# Side-chain swaps in an antibody Fv against a molybdopterin synthase subunit

The target was the molybdopterin synthase sulfur carrier subunit from a Gemmatimonadota bacterium: MSNRSSVTVVVPSSLRELTGGRTRLQLQARSVEEVLAQIRESEPLLAGRLFADGGEVRGFINVFVDGTEIRHLEPACRELRSGAVVTIVPSVAGG

The starting Fv, numbered sequentially along each chain, was: VH: QVHLEESGGGLVKPGGSLRLSCVASGFTFSKYEMSWIRQAPGKGLEWLSYINQYDRSMSNADSMKGRFTISRDNARSSLYLQVHSLRVEDTAVYYCARPIETDDDDEEAFGHWGQGTLVTVSS VL: QSALTQPPSASGTPGQRVTISCSGSSSNMGLDDVHWYQQLPGTAPKLLIYSDNKRPSGVPDRFSGSRSGTSASLAISGLRSEDEADYYCAADDLIRMILVFGTGTKVTVL

Backbone model:
Amino acid sequence: MSNRSSVTVVVPSSLRELTGGRTRLQLQARSVEEVLAQIRESEPLLAGRLFADGGEVRGFINVFVDGTEIRHLEPACRELRSGAVVTIVPSVAGG
Amino acid sequence: QVHLEESGGGLVKPGGSLRLSCVASGFTFSKYEMSWIRQAPGKGLEWLSYINQYDRSMSNADSMKGRFTISRDNARSSLYLQVHSLRVEDTAVYYCARPIETDDDDEEAFGHWGQGTLVTVSS
Amino acid sequence: QSALTQPPSASGTPGQRVTISCSGSSSNMGLDDVHWYQQLPGTAPKLLIYSDNKRPSGVPDRFSGSRSGTSASLAISGLRSEDEADYYCAADDLIRMILVFGTGTKVTVL
């Protein structure tokens, strides 16, 4: 088996204009870092919203893997298996 | 024609177990995520769980409380819900559902539903 | 966790317009689309509106939907007796990764 997995990236409907109307992107990636890199390369409008000038994810953007925010994941837990769901969520006022 | 048919419901005593089945036809089952939804008599719809094409599942923990397990068998085009430690409040019609078939749409919109299987939990 | 909030009932006479509200939260309707289901008595639910305002094939154009922020609305224009049913909104909660249905609205045709 290759090291790349079938991953779905969920984009909230509020950001759909940045992907040409898609709320789901289908990618082949082995890690969250690779997903983010592919977004930078292939989705320039979305990337402009997600990433700061230095390339890091903006502080007001949360990225989740299967319901767990990536800032709370150990690096070994950032590897992805097929069927993984990566969700991009702009900062939500009040919860 | 997309068709979903649930079975395995029936009358069961509290503490009992059942295995609900949903047999699918008219589409490539292995390409779709599938959900279970239930509806208690006279009440609203309650989403329970989905399982995607890769056997990854998400569940409503408040509803399932660790007593239900979703699974699928792609070779048999079948979706399952194993229900354990049943309580009276689990009395409901249990539906299986599949997303609408469209390239651009939210996959959580259930375009196809079975007719449901009734589970009655009564002492 | 909490269901989306709908009025428990709505009514109208044939030919009238009936509107059903649906209220959610920032983690569901604030981030994702709303869907609507019709459930005729004794039957399984049927998808009526998806992605806020789109109709599946076979749903008449007198059914329409809209969403703004955490609020959504289903409108039934030209009300007919066969529209007497329960109506449910639904949305994904993108933070909790669950789907949430509304509390349901019974539409009565007088």

All structures and binding effects here, however plausible, were predicted rather than measured.

## Step 1: heavy Y54S

The heavy Y54S variant was predicted to bind far more weakly than the starting design. In CDR-H2, the tyrosine had rested against target S6, S82 and G83. With serine, no reliable complex emerged, suggesting that this patch needed a large side chain.

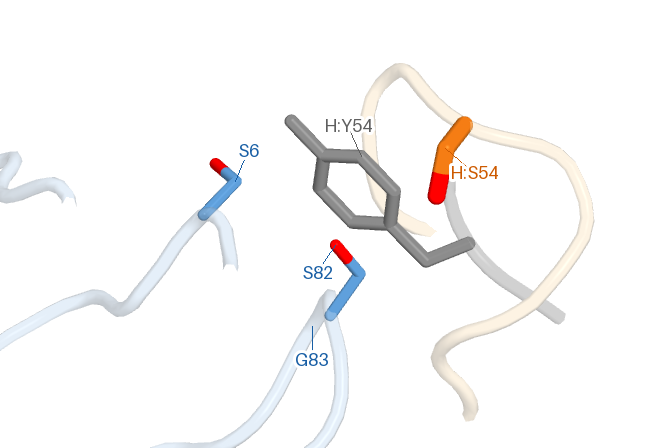
Heavy Y54S by target S6, S82 and G83, with the old side chain gray, the new orange and the target's residues blue. Here and below, any dashes link polar atoms that lie close in one sampled model; the discussion ignores those that don't recur across predictions.

## Step 2: light S26Y

Relative to the starting design, light S26Y seemed to favor the modelled complex, and it became the running best. The CDR-L1 serine had only grazed target V92. Tyrosine lay against that valine and hydrogen-bonded to the target's P90 backbone, probably benefiting from both its ring and its hydroxyl.

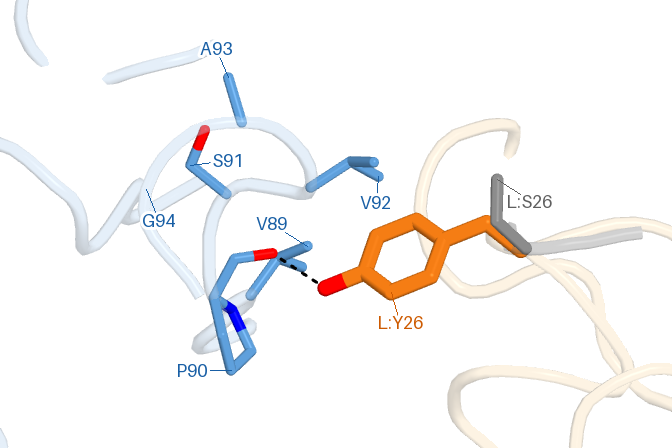
Light S26Y by target P90 and V92.

## Step 3: heavy Y54F, light L31F and D32F

Once these swaps were in the sequence, predicted affinity was far lower, with no trustworthy pose. They removed the heavy Y54 hydroxyl, enlarged light L31 beside target P12 and V89, and erased the charge pairing light D32 with target R24. Any of these could have contributed.

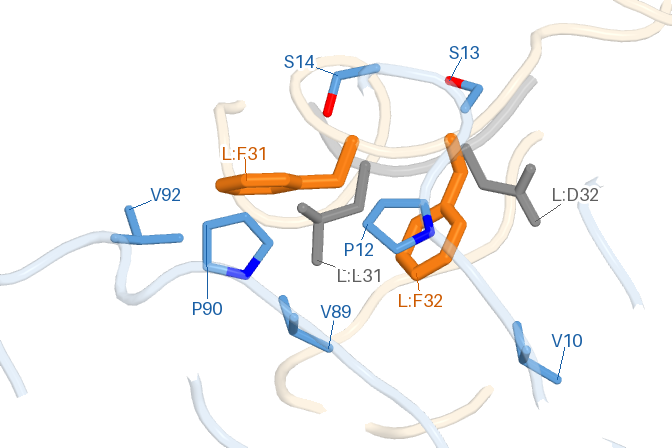
Light L31F and D32F by target P12, S13 and V89.

## Step 4: light I95W

With light I95W, the binder was expected to grip more loosely than the running best. In CDR-L3, tryptophan kept isoleucine's contacts with target F64 and V89 and added N62 and S91. However, light L31 left target P12 and V89, and light D32 lost its salt bridge. The bulk apparently unsettled nearby contacts.

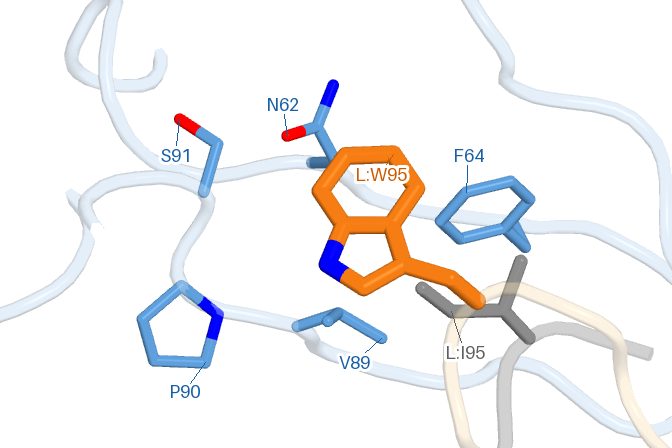
Light I95W by target N62, F64, V89 and S91.

## Step 5: heavy N52S and light L31I

With heavy N52S and light L31I in place, the model suggested weaker binding. The shorter serine lost asparagine's hydrogen bond to the target's G83 backbone. Isoleucine preserved leucine's packing against target P12 and V89, but the light D32 salt bridge disappeared. Neither swap could be blamed alone.

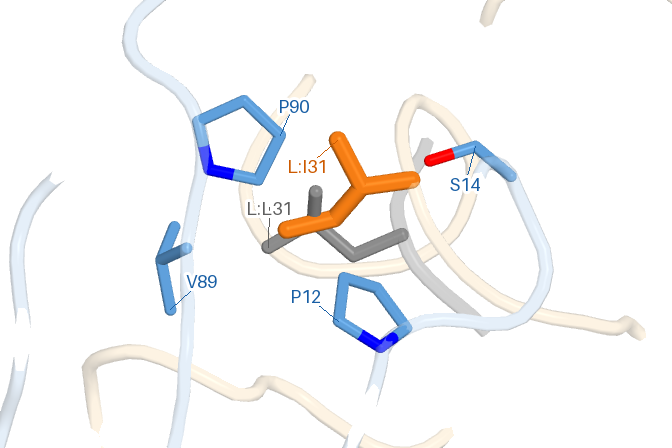
Light L31I by target P12, S14 and V89.

## Step 6: light Y26M, L94K and I95S

This variant was predicted to bind more weakly than the running best. Methionine still met target V92 but lost the hydrogen bond to P90. Lysine kept target P12 while trading V10 for T87 and V89, and serine gave up target F64 and V89. Together, the swaps probably suited this hydrophobic surface less well.

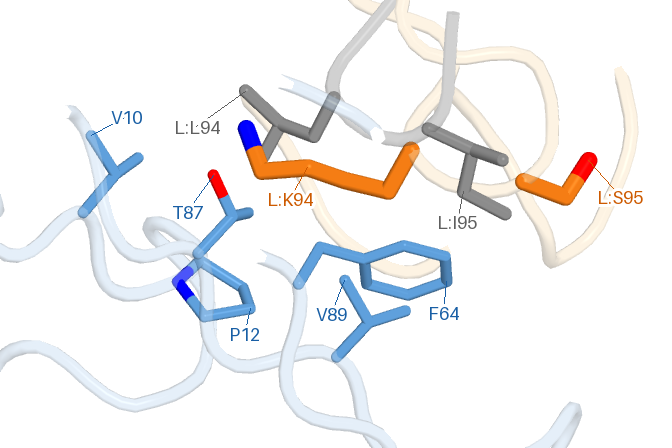
Light L94K and I95S by target V10, P12, F64 and V89.

## Step 7: light Y26D, D33Y and L94V

Relative to the running best, these swaps seemed to strongly disfavor the modelled complex, leaving no dependable pose. They put a charge where tyrosine had met target V92, removed the acid paired with target R16, and shortened the side chain on target V10 and P12.

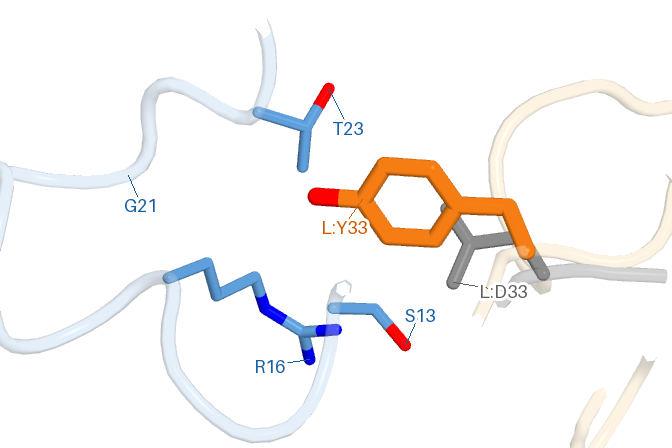
Light D33Y by target S13 and R16.

## Step 8: heavy R56G

Once heavy R56G was in the sequence, predicted affinity was lower. The arginine had formed a salt bridge with target D66 and leaned on G83, and glycine did neither. Heavy N52 and Y54 also lost contacts, so the arginine may have steadied all of CDR-H2.

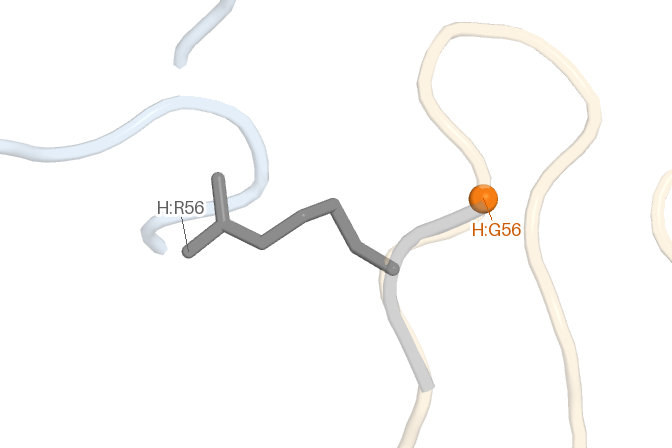
Heavy R56G, with the old binder overlaid on the new pose and no target residue near enough to draw.

## Step 9: light Y26D, L31H and D33Q

After these swaps, the binder was expected to grip far more loosely, and its placement was uncertain. The ring on target V92 was gone, a polar histidine replaced the leucine on target P12 and V89, and neutral glutamine could not form a salt bridge with target R16.

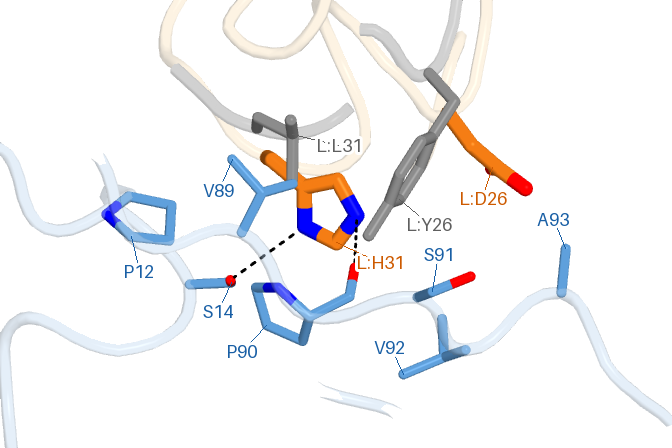
Light L31H and Y26D by target P12, V89, P90 and V92.

## Step 10: light D33W and L94H

With light D33W and L94H in place, modelled binding was much weaker. Tryptophan lay against target S13 and R16 but forfeited the salt bridge, while histidine traded target V10 for V89. The pose shifted, and light Y26 lost its hydrogen bond. The new packing apparently could not offset these losses.

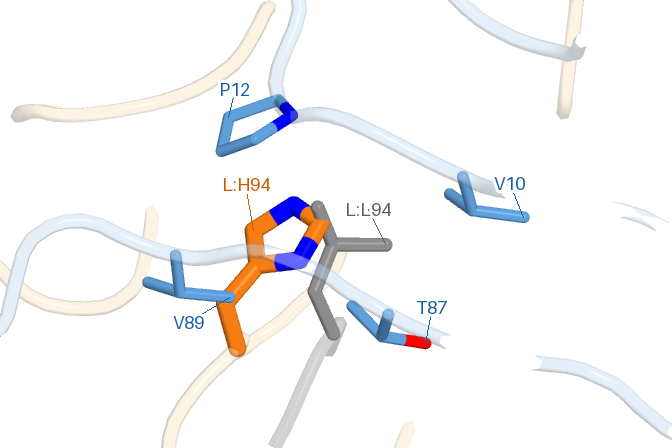
Light L94H by target V10, P12 and V89.

## Step 11: heavy E33R and Y54W

This variant was predicted to bind more strongly than the running best, and both swaps were carried forward. Tryptophan covered target S6, S82 and G83 as tyrosine had, consistent with a preference for a large ring. Heavy position 33, in CDR-H1, made no lasting contact before or after, so the contacts did not explain the gain.

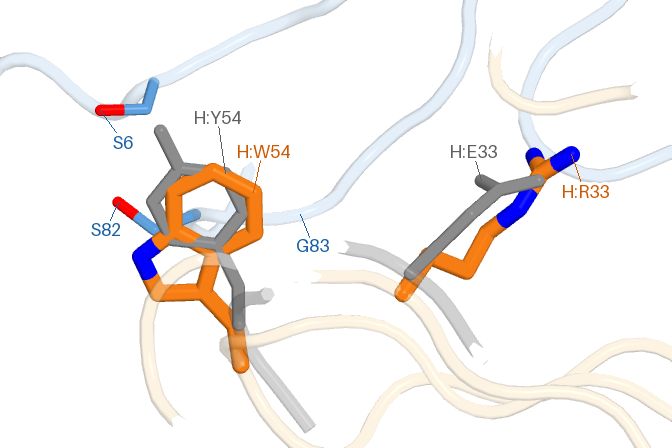
Heavy Y54W and E33R, with target S6, S82 and G83.

## Step 12: heavy W54Y, P99N and D104Y

Relative to the running best, these swaps seemed to favor the modelled complex, and all three were kept. The restored tyrosine met target S6 and G83 but not S82. Neither new CDR-H3 residue held the target, though heavy D104 had brushed target R22.

Heavy D103, however, now lay against target R22 and hydrogen-bonded to the T23 backbone, while heavy E108 lost its salt bridge to target R24. The gain may have come from a reshaped loop.

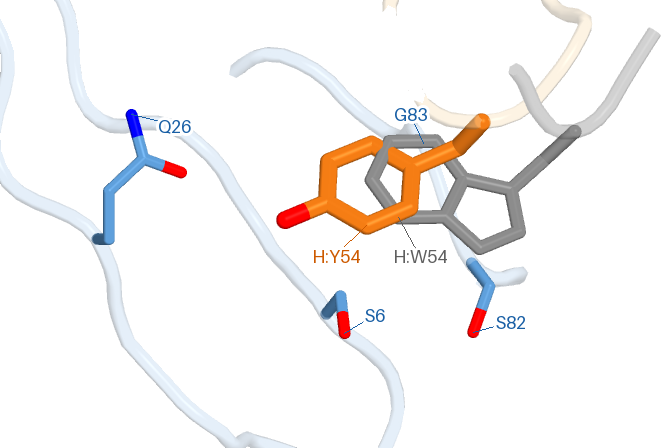
Heavy W54Y by target S6, S82 and G83.

## Step 13: heavy Y54N and R56F, light D32R

Once these swaps were in the sequence, predicted affinity was lower. Asparagine only skimmed target S6. Phenylalanine took over target S6, S82 and G83 but lost the salt bridge to D66. The new light arginine hydrogen-bonded to target V11 and T23, yet brought a like charge near R24. The pose moved, costing heavy N52 and D103 hydrogen bonds.

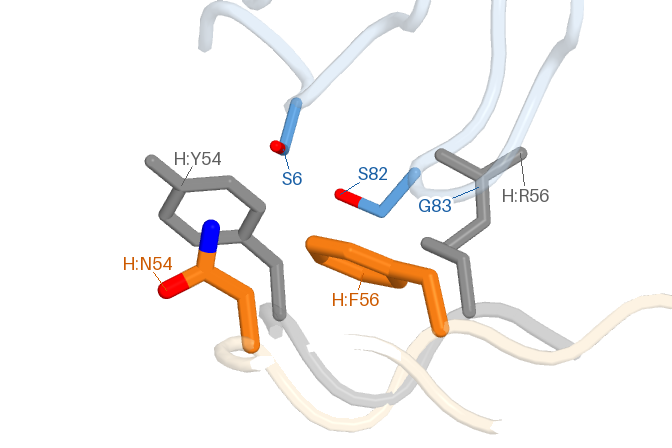
Heavy R56F and Y54N by target S6, S82 and G83, with the old binder overlaid on the new pose.

## Step 14: light D32G

With light D32G, the binder was expected to grip more loosely than the running best. Glycine only brushed target S13, and both light D32 and light D92 lost their salt bridges to target R24. This single swap suggested that the acid helped hold that arginine in place.

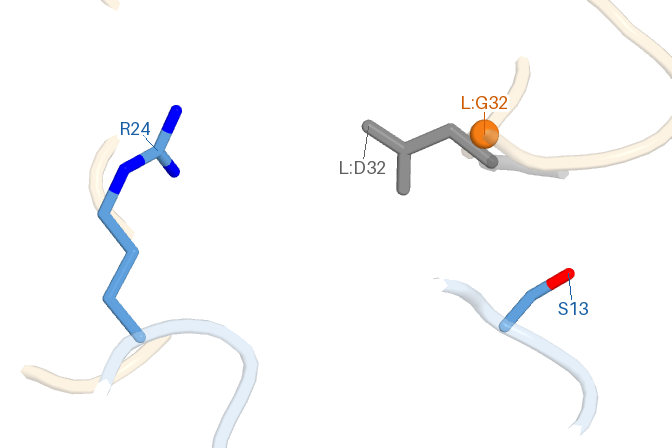
Light D32G by target S13 and R24.

## Step 15: heavy D103Y and light D32S

With heavy D103Y and light D32S in place, modelled binding was much weaker. Heavy D103 had hydrogen-bonded to target T23 and the R24 backbone, whereas tyrosine made only glancing contacts. Serine dropped the salt bridge to target R24. The decline exceeded that for light D32G, hinting that heavy D103 mattered too.

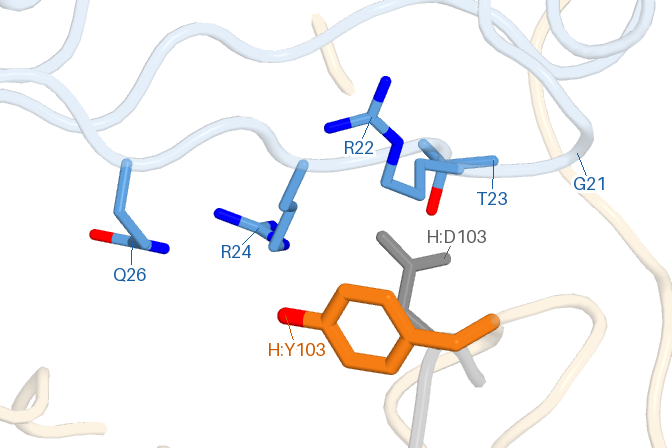
Heavy D103Y by target R22, T23 and R24.

## Step 16: light Y26L

The light Y26L variant was predicted to bind more weakly than the running best. Leucine scarcely reached target V92 and had no hydroxyl to offer the P90 backbone. Hydrophobicity alone appeared insufficient here.

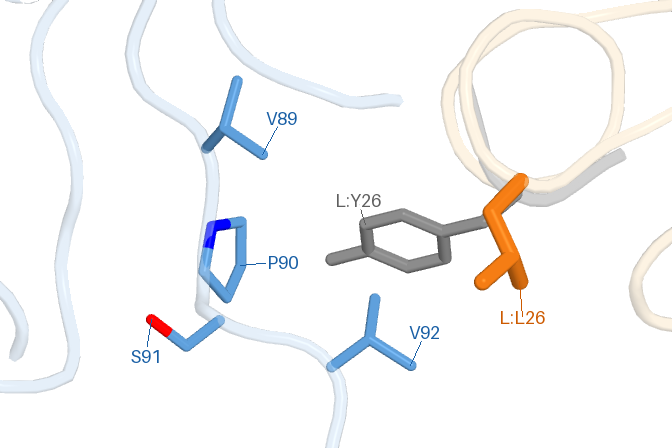
Light Y26L by target P90 and V92.

## Step 17: light D32Y and I95Y

Relative to the running best, these swaps seemed to strongly disfavor the modelled complex, and no credible pose remained. One removed an acid from target R24, and the other put a ring where isoleucine had fitted target F64 and V89. Both echoed earlier losses, though their shares could not be separated.

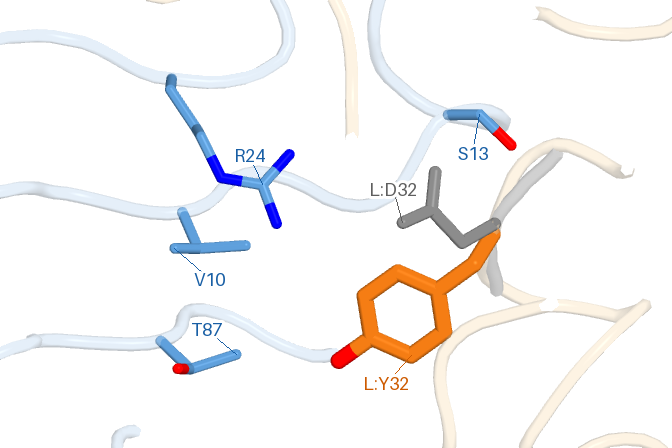
Light D32Y by target S13 and R24.

## What the target wanted

The best design came from step 12 and was predicted to bind far better than the start, with a confidently modelled interface. It carried light S26Y and heavy E33R, P99N and D104Y.

Its sequence was: VH: QVHLEESGGGLVKPGGSLRLSCVASGFTFSKYRMSWIRQAPGKGLEWLSYINQYDRSMSNADSMKGRFTISRDNARSSLYLQVHSLRVEDTAVYYCARNIETDYDDEEAFGHWGQGTLVTVSS VL: QSALTQPPSASGTPGQRVTISCSGSYSNMGLDDVHWYQQLPGTAPKLLIYSDNKRPSGVPDRFSGSRSGTSASLAISGLRSEDEADYYCAADDLIRMILVFGTGTKVTVL

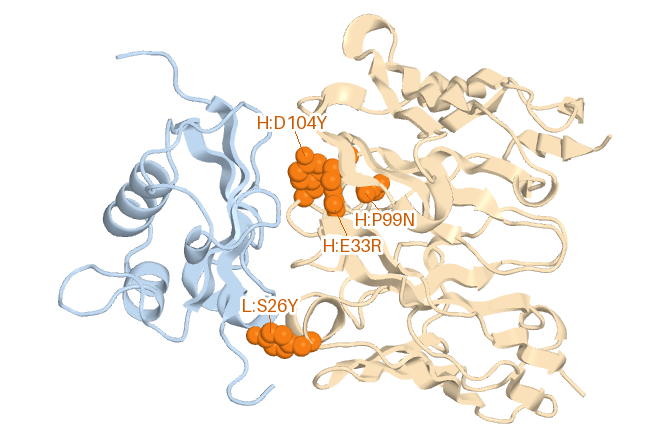
The final complex, with the target pale blue, the binder pale orange and side chains differing from the start as orange spheres.

On the light chain, the predictions favored tyrosine at 26, bonded to the target's P90 backbone, and aliphatic L31, L94 and I95 against target V10, P12, F64 and V89. They also favored acids facing the target's arginines: light D32 at R24 and, on evidence from combined swaps only, light D33 at R16.

On the heavy chain, they favored a large aromatic at 54 over target S6 and G83, and R56 paired with target D66. Heavy N52 and D103 supplied hydrogen bonds to the target's backbone.

The changes they disfavored were removing those charges, shrinking heavy 54, replacing light Y26, and putting rings at light 31, 94 or 95, though many of these were tried only in combination.